The target was bacterial shikimate kinase.

Target sequence: MWLSRKPGAIFLIGFMGAGKTTVGRILAREIGAGFVDLDEVIERECGVSISEIFARFGEDYFRDLETRSLGSVDTDKVMVIATGGGVVLREENWSIMRQRGVTVYLRASPEVLYMRVRNSSFRPLLNVKNPKERLFELLSQRASLYERADLIIDTDSISPYDVAEEIIRRLSLRG

Starting binder sequence: SDEELKKELEKALKIAEAALNKGSISKEDFRIIFDTVEEAKKLLAKGISEEVEDLVVIASLFAGLLL

In silico complex, binder last:
């Protein structure tokens, strides 16, 4: 069991569309913890969006900001931290997350990620099927990077509330 | 709106260009993103909406994969 007598952080990892912010807010409320979205912290500190930081200053600059922000969690209180999808790309980030808390992968299939981002009942009509197929290949390949998490929750068929309750159960957060 | 869709497409392309320059994606994958964005822009110019939204979702997820 990861949870210590002095709770640290709960890092939610996973791809865009996995529900990290939604689940994170629910989880934090249910256990009386704080909540932060790391990308929002970075955007607030920089005054511009993540997309603009990455595009204007490059990937290495963005990754340095991400690593610094991960290290900023410093509290006796449990903190639920929603992370960016690329946080898992640096070994240093894994070291920080493991030192400071427990990692929870919110796993979703590429089809579910697609539909969550689409957020609509439109019939899918695509003129070019190649880009969706390639996207799904890359999502599937990337998924392996998250599987080092301390806890993996399959989210495809359950609500964000159910995901939060499963995290609470698996980590024994209700005493 | 069409203007929000254009902004999303431009963001995705900028992210893809930065990733290509760093070597984080292949030229082949960059071309797929580029063609997706260009096709969506063509459809927006013609007022064709339904397929544009799917192309924007694809471009956004590609960009999110790189972030």
């Amino acid at each position: 069991m990861w949870l210590s007598r002095k709770p640290g952080a709960i890092f939610l990892i996973g791809f865009m569309g996995a529900g990290k912010t939604t689940v994170g807010r629910i989880l934090a409320r249910e256990i009386g913890a704080g909540f932060v979205d790391l990308d929002e912290v970075i955007e607030r500190e920089c005054g511009v969006s993540i997309s603009e930081i990455f595009a204007r200053f490059g990937e290495d600059y963005f990754r340095d900001l991400e690593t610094r922000s991960l290290g900023s969690v410093d509290t006796d209180k449990v903190m639920v931290i929603a992370t960016g999808g690329g946080v898992v790309l640096r070994e240093e980030n894994w070291s920080i997350m493991r030192q400071r808390g427990v990692t929870v992968y919110l796993r979703a299939s590429p089809e579910v990620l697609y539909m969550r981002v689409r957020n609509s009942s439109f019939r899918p009509l695509l003129n070019v099927k190649n880009p969706k197929e390639r996207l799904f290949e890359l999502l599937s390949q990337r998924a392996s990077l998250y599987e080092r998490a301390d806890l993996i929750i399959d989210t495809d068929s359950i609500s964000p509330y159910d995901v939060a309750e499963e995290i609470i159960r698996r980590l024994s957060l209700r005493g | 709106s069409d203007e929000e869709l254009k902004k999303e497409l431009e963001k995705a392309l900028k992210i893809a260009e930065a990733a290509l320059n760093k070597g984080s994606i292949s030229k082949e994958d960059f071309r797929i993103i580029f063609d997706t964005v260009e096709e969506a822009k063509k459809l927006l110019a013609k007022g064709i909406s339904e397929e544009v939204e799917d192309l924007v979702v694809i471009a956004s997820l590609f960009a999110g994969l790189l972030l």

All structures and effects described here were predicted by computation, and none was measured.

## Candidate 1: A40G

The mutation A40G, in the binder's second helix, ranked higher than the starting design. Neither alanine nor glycine made steady contact with the target, so the contacts did not explain the gain. This candidate became the template, the design on which further mutations were made and against which they were judged.

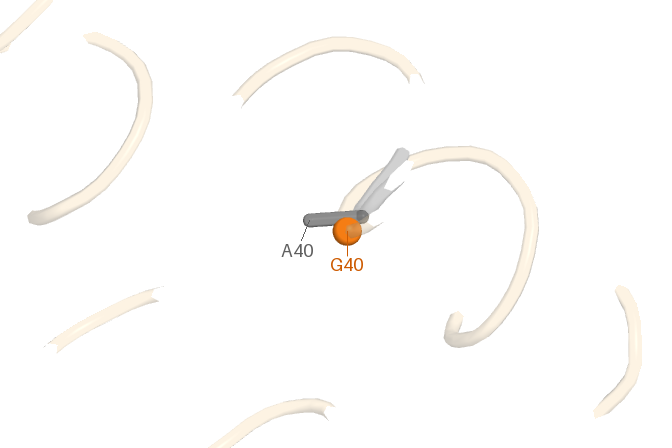
The A40G site, with no target residue near enough to draw; close-ups show old side chains in gray, new ones in orange and target residues in blue. The close-ups each come from a single predicted structure, whose polar contacts are dashed; a bond that most other predictions lack is treated as absent in the text.

## Candidate 2: D54M

D54M, in the third helix, was predicted to destabilize the complex greatly. The aspartate had formed a hydrogen bond with target Y114 and a salt bridge with R118, and had lain against L125. Methionine left these partners for the target's F122, P124 and V128. Losing the hold on Y114 may have been part of the cost. The template kept D54.

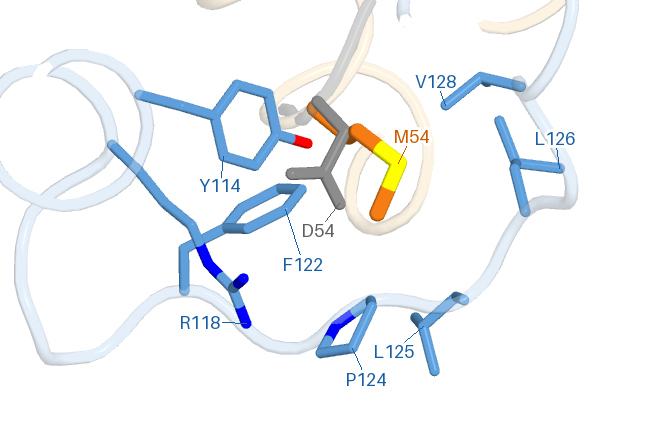
D54M among target residues Y114, R118, F122, P124, L125 and V128.

## Candidate 3: I15V and L61M

With I15V and L61M, the design ranked higher. In the first helix, valine preserved the isoleucine's contacts with target S51 and F54. In the third, methionine kept the leucine's contacts with target Y114, V117 and L135 but exchanged M16 for L113. Elsewhere, binder A18 gained contact with target A55, and binder L67 with target S51. The flexible methionine may have fitted its hydrophobic surroundings better, although neither mutation was tested alone. Both entered the template.

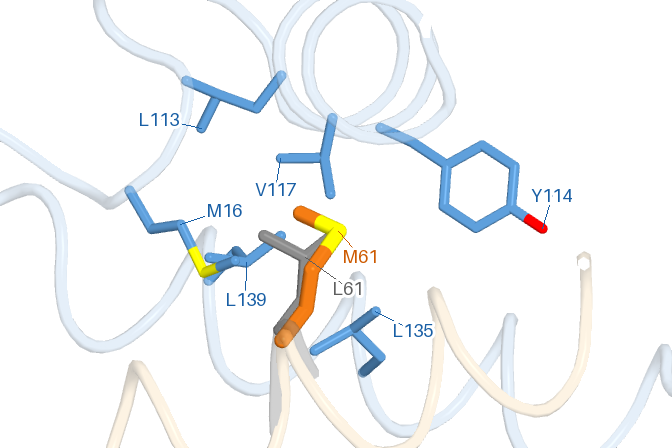
L61M with target M16, L113, Y114, V117 and L135.

## Candidate 4: K14R and F62L

K14R together with F62L ranked lower and was not kept. Position 14 only grazed target A55 with either side chain. The binder's F62, in the third helix, had spread across target P131, R134, L135 and L138, whereas leucine reached only L135. Binder L55 also lost target V128, and binder L65 lost target L139. Leucine was probably too small to cover the surface under the ring.

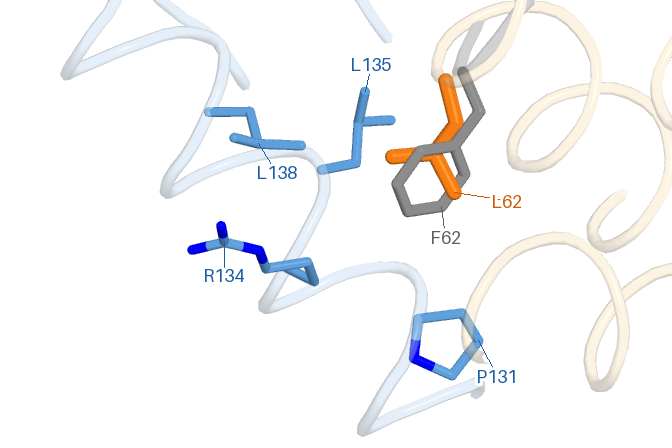
F62L beside target P131, R134, L135 and L138.

## Candidate 5: K14R and L66Q

Pairing K14R with L66Q was predicted to destabilize the complex severely, and the template stood. The arginine now rested against target S51. Glutamine, at the end of the third helix, retained the backbone hydrogen bond to target R63, but its neighbors L65 and L67 lost target L139 and S51, respectively. The polar side chain may have unsettled the binder's hydrophobic tail, though the contacts gave only a partial explanation.

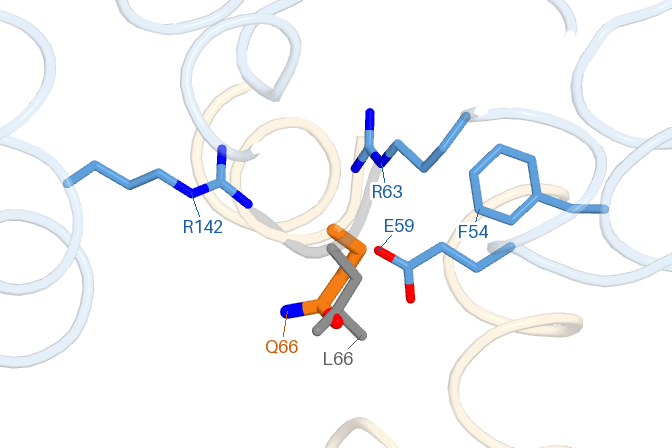
L66Q near target F54, E59, R63 and R142.

## Candidate 6: S24K and S60A

The candidate carrying S24K and S60A ranked lower. In the loop after the first helix, lysine replaced the serine's hydrogen bond to target E59 with a salt bridge, and binder K14 gained another with target E52. Position 60 still only brushed target M16. Meanwhile, binder A18 and L67 lost target A55 and S51, respectively. Exposed ion pairs compete with water and may have been poor compensation for that packing. Neither mutation was retained.

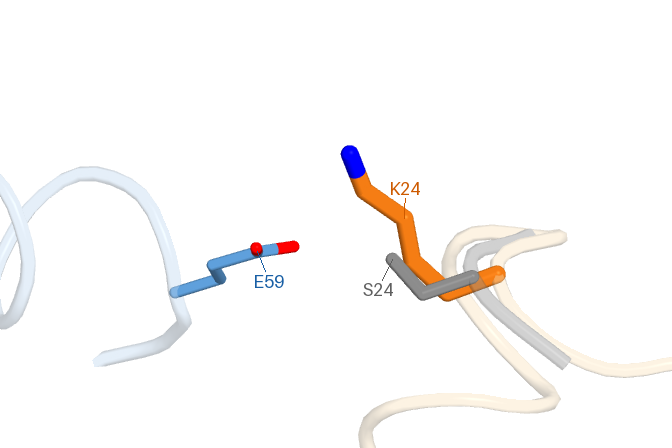
S24K next to target E59.

## Candidate 7: K22Y

K22Y left the ranking about level. The lysine, in the first helix, had formed a salt bridge with target D60, while tyrosine lay against both E59 and D60. The ion pair therefore seemed replaceable by surface contact, but the template kept K22.

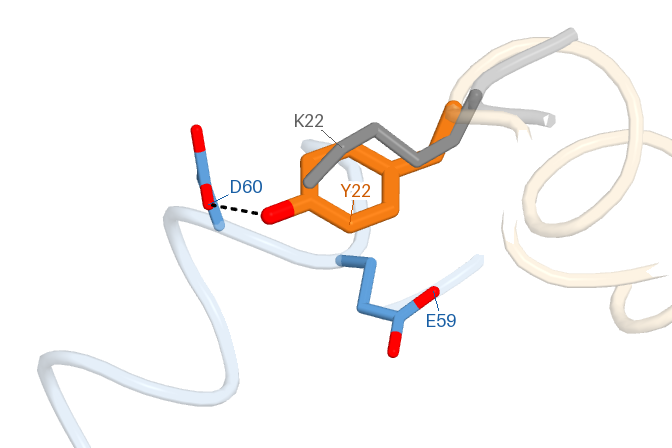
K22Y beside target E59 and D60.

## Candidate 8: V15Q and F62Q

V15Q with F62Q ranked far lower and was discarded. No reliable binding arrangement emerged, so the new contacts could not be read. The valine had met target S51 and F54, and the phenylalanine had covered the patch around target L135. Placing polar amides at both sites probably removed hydrophobic support from separate parts of the interface at once.

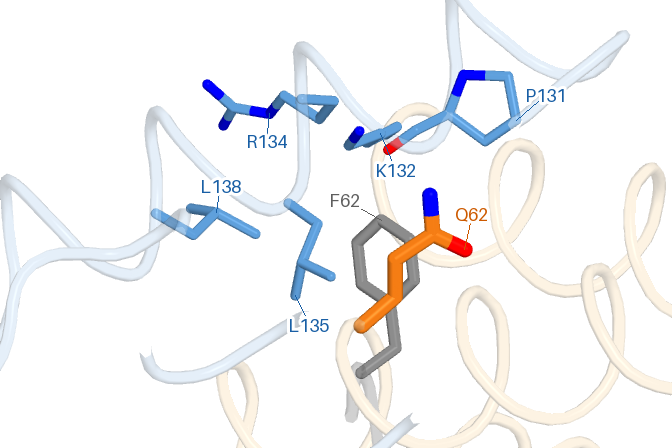
F62Q, with the variant overlaid on the template's pose, near target P131, R134, L135 and L138.

## Candidate 9: A18N and F62D

A18N and F62D together were predicted to destabilize the complex markedly, leaving the template as it was. Again the binder could not be placed with confidence. The small A18, in the first helix, had sat against target F54 and A55, where asparagine would add polar bulk. Aspartate at 62 would bring a charge to target L135 and L138, a likely penalty despite the nearby R134.

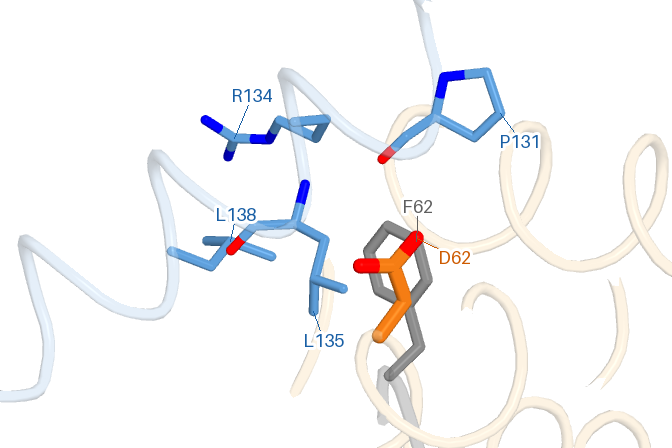
F62D, with the variant superposed on the template's pose, near target P131, R134, L135 and L138.

## Candidate 10: V57N and F62Y

Introducing V57N and F62Y sent the design far down the ranking. The valine, in the third helix, had contacted target Y114, V117 and R118; asparagine formed a hydrogen bond to the Y114 backbone but lost V117. Tyrosine made hydrogen bonds to the target backbone at P131 and L135 and kept L135 and L138 as packing partners, but lost R134. The new bonds apparently did not repay the cost of polar groups on this largely nonpolar surface. Both mutations were dropped.

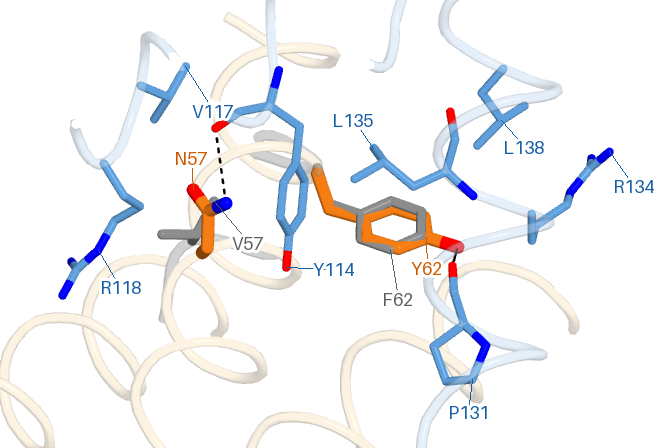
V57N and F62Y with target Y114, V117, R118, P131, R134, L135 and L138.

## Candidate 11: K11R and A18L

K11R and A18L, both in the first helix, ranked much lower and were set aside. Arginine still met target S51, and leucine still met target F54 and A55. However, binder V15 lost target F54, and binder L67 lost target S51. The larger leucine may have propped the helix away from the target, though its effect was not isolated.

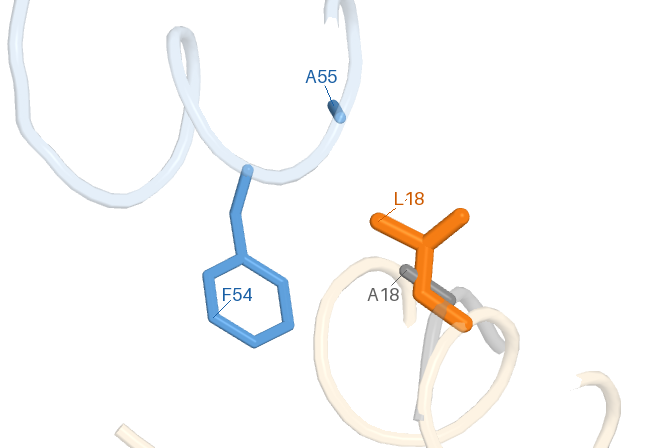
A18L against target F54 and A55.

## Candidate 12: T36Y and L67R

For T36Y with L67R, the prediction was a much less stable complex. In the second helix, tyrosine made fuller contact with target P131 than threonine had. At the C-terminus, arginine kept target I50, F54 and the backbone hydrogen bond to R63, but lost S51. Binder K14 gained target A55 as binder A18 lost it, and binder L55 and I58 lost target V128 and P131, respectively. The tyrosine may have crowded I58, or the new positive charge may have sat poorly near R63. The template was unchanged.

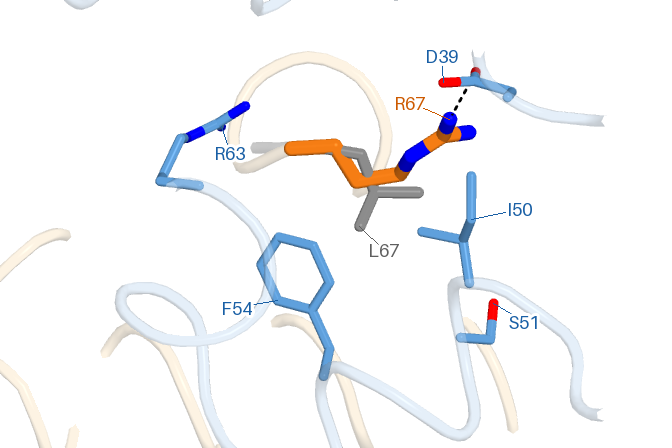
L67R with target I50, S51, F54 and R63.

## Candidate 13: D54E and V57I

D54E combined with V57I ranked about the same as the template and was not adopted. Glutamate kept the hydrogen bond to target Y114 and reached V128, but gave up the R118 salt bridge and a hydrogen bond to the L126 backbone. Isoleucine met the same target residues as valine: Y114, V117 and R118. Both positions appeared to tolerate a slightly larger relative, unless the two effects offset each other.

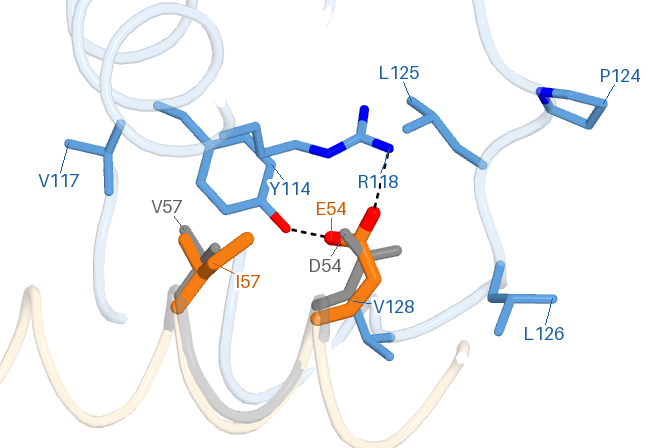
D54E and V57I near target Y114, V117, R118, L126 and V128.

## Candidate 14: I58V and L65S

I58V and L65S, both in the third helix, were predicted to destabilize the complex. Valine retained target P131 and K132 but no longer reached Y114 or V128. Serine preserved the backbone hydrogen bond to target R142 while losing the leucine's packing against F15, L138, L139 and R142. Both smaller side chains probably left hydrophobic surface uncovered, and neither was carried forward.

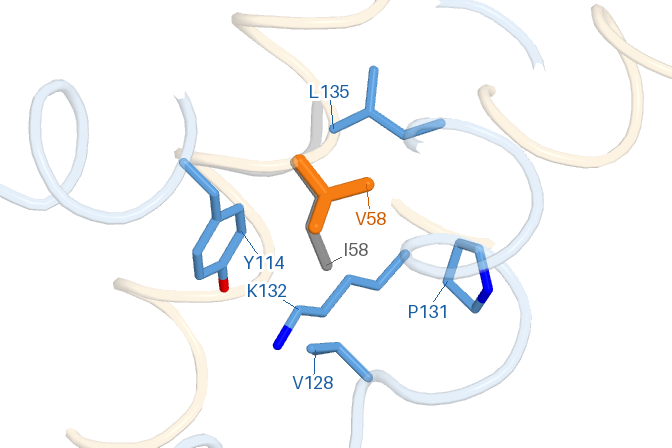
I58V among target Y114, V128, P131 and K132.

## Candidate 15: E53D and S60T

E53D with S60T, also in the third helix, ranked higher. Position 53 had no steady target contact before or after. Threonine settled against target M16, which serine had only skimmed. Its extra methyl group was a plausible source of the gain, although an indirect contribution from D53 could not be excluded. Both mutations joined the template.

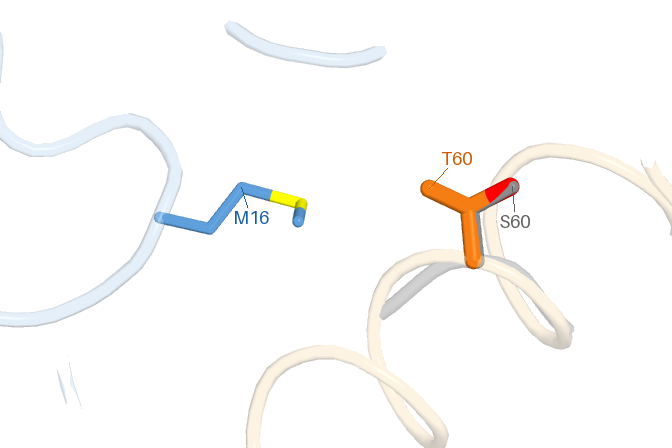
S60T beside target M16.

## Candidate 16: F62H and L66F

The combination of F62H and L66F ranked far below the template and was not kept. Of the phenylalanine's partners, target R134, L135 and L138, the smaller and more polar histidine retained only L138. F66 lost the backbone hydrogen bond to target R63 and made just glancing contact with F54, R63 and R142. Binder L65 and L67 again lost target L139 and S51, suggesting a poorly seated C-terminal end.

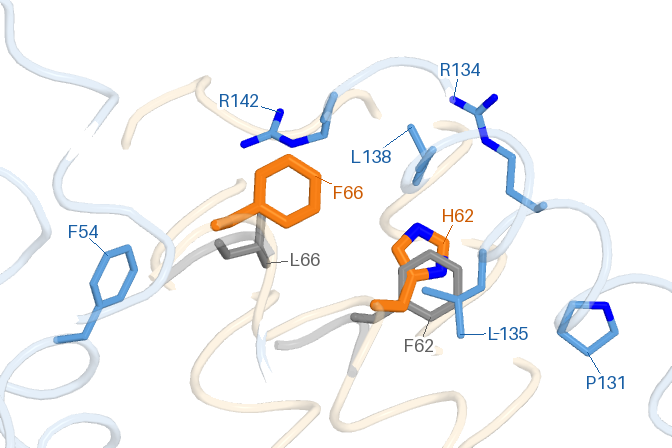
F62H and L66F with target F54, R134, L135, L138 and R142.

## Candidate 17: D54L

D54L was predicted to leave the stability of the complex essentially unchanged. Leucine gave up the hydrogen bond to target Y114 and the salt bridge to R118, but nestled against both residues as well as P124 and V128. Binder E50 gained target F122, while binder A18, L55 and I58 lost target A55, V128 and Y114, respectively. Aspartate, glutamate and leucine all stayed in touch with Y114 and methionine did not, so that contact seemed to matter more than charge. The template kept D54.

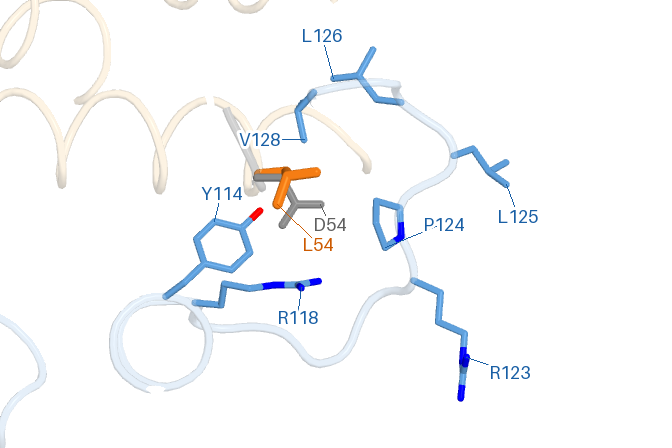
D54L among target Y114, R118, P124, L125 and V128.

## The final design

Candidate 15 was the best overall. It carried I15V, A40G, E53D, S60T and L61M, ranked far higher than the starting design, and had a confidently predicted interface.

Final binder sequence: SDEELKKELEKALKVAEAALNKGSISKEDFRIIFDTVEEGKKLLAKGISEEVDDLVVIATMFAGLLL

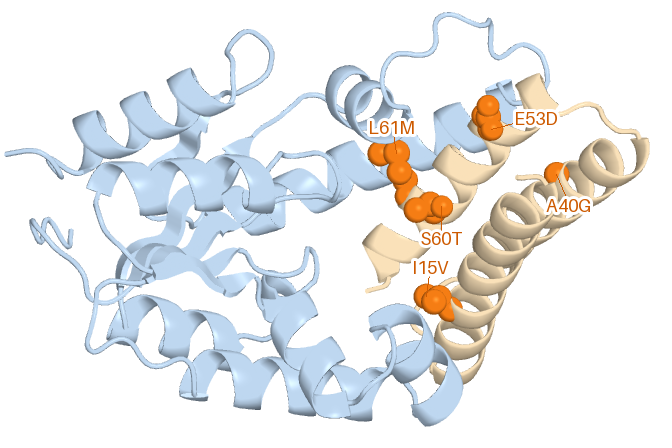
The final complex, with the target in pale blue, the binder in pale orange and side chains that differ from the start as orange spheres.

## What the target favored

The predictions favored a largely hydrophobic third helix on the binder: valine or isoleucine at 57 and methionine at 61 against target Y114 and V117, isoleucine at 58 spanning target Y114, V128 and P131, and leucine at 65 against target F15, L138 and L139. Phenylalanine suited position 62, over target L135 and L138; every candidate that replaced it ranked lower, although each carried a second mutation. Threonine at 60 added contact with target M16, and position 54 accepted acidic or nonpolar side chains that stayed against target Y114.

Around target F54, the predictions favored compact nonpolar binder residues, V15 and A18, together with L67. The backbone at binder positions 65 to 67 supplied hydrogen bonds to target R142 and R63, and candidates that replaced these leucines fared worse. The changes to avoid, judging mostly from paired mutations, were polar or smaller side chains on the hydrophobic face, extra bulk at 18, and new hydrogen bonds or salt bridges gained at the expense of close packing.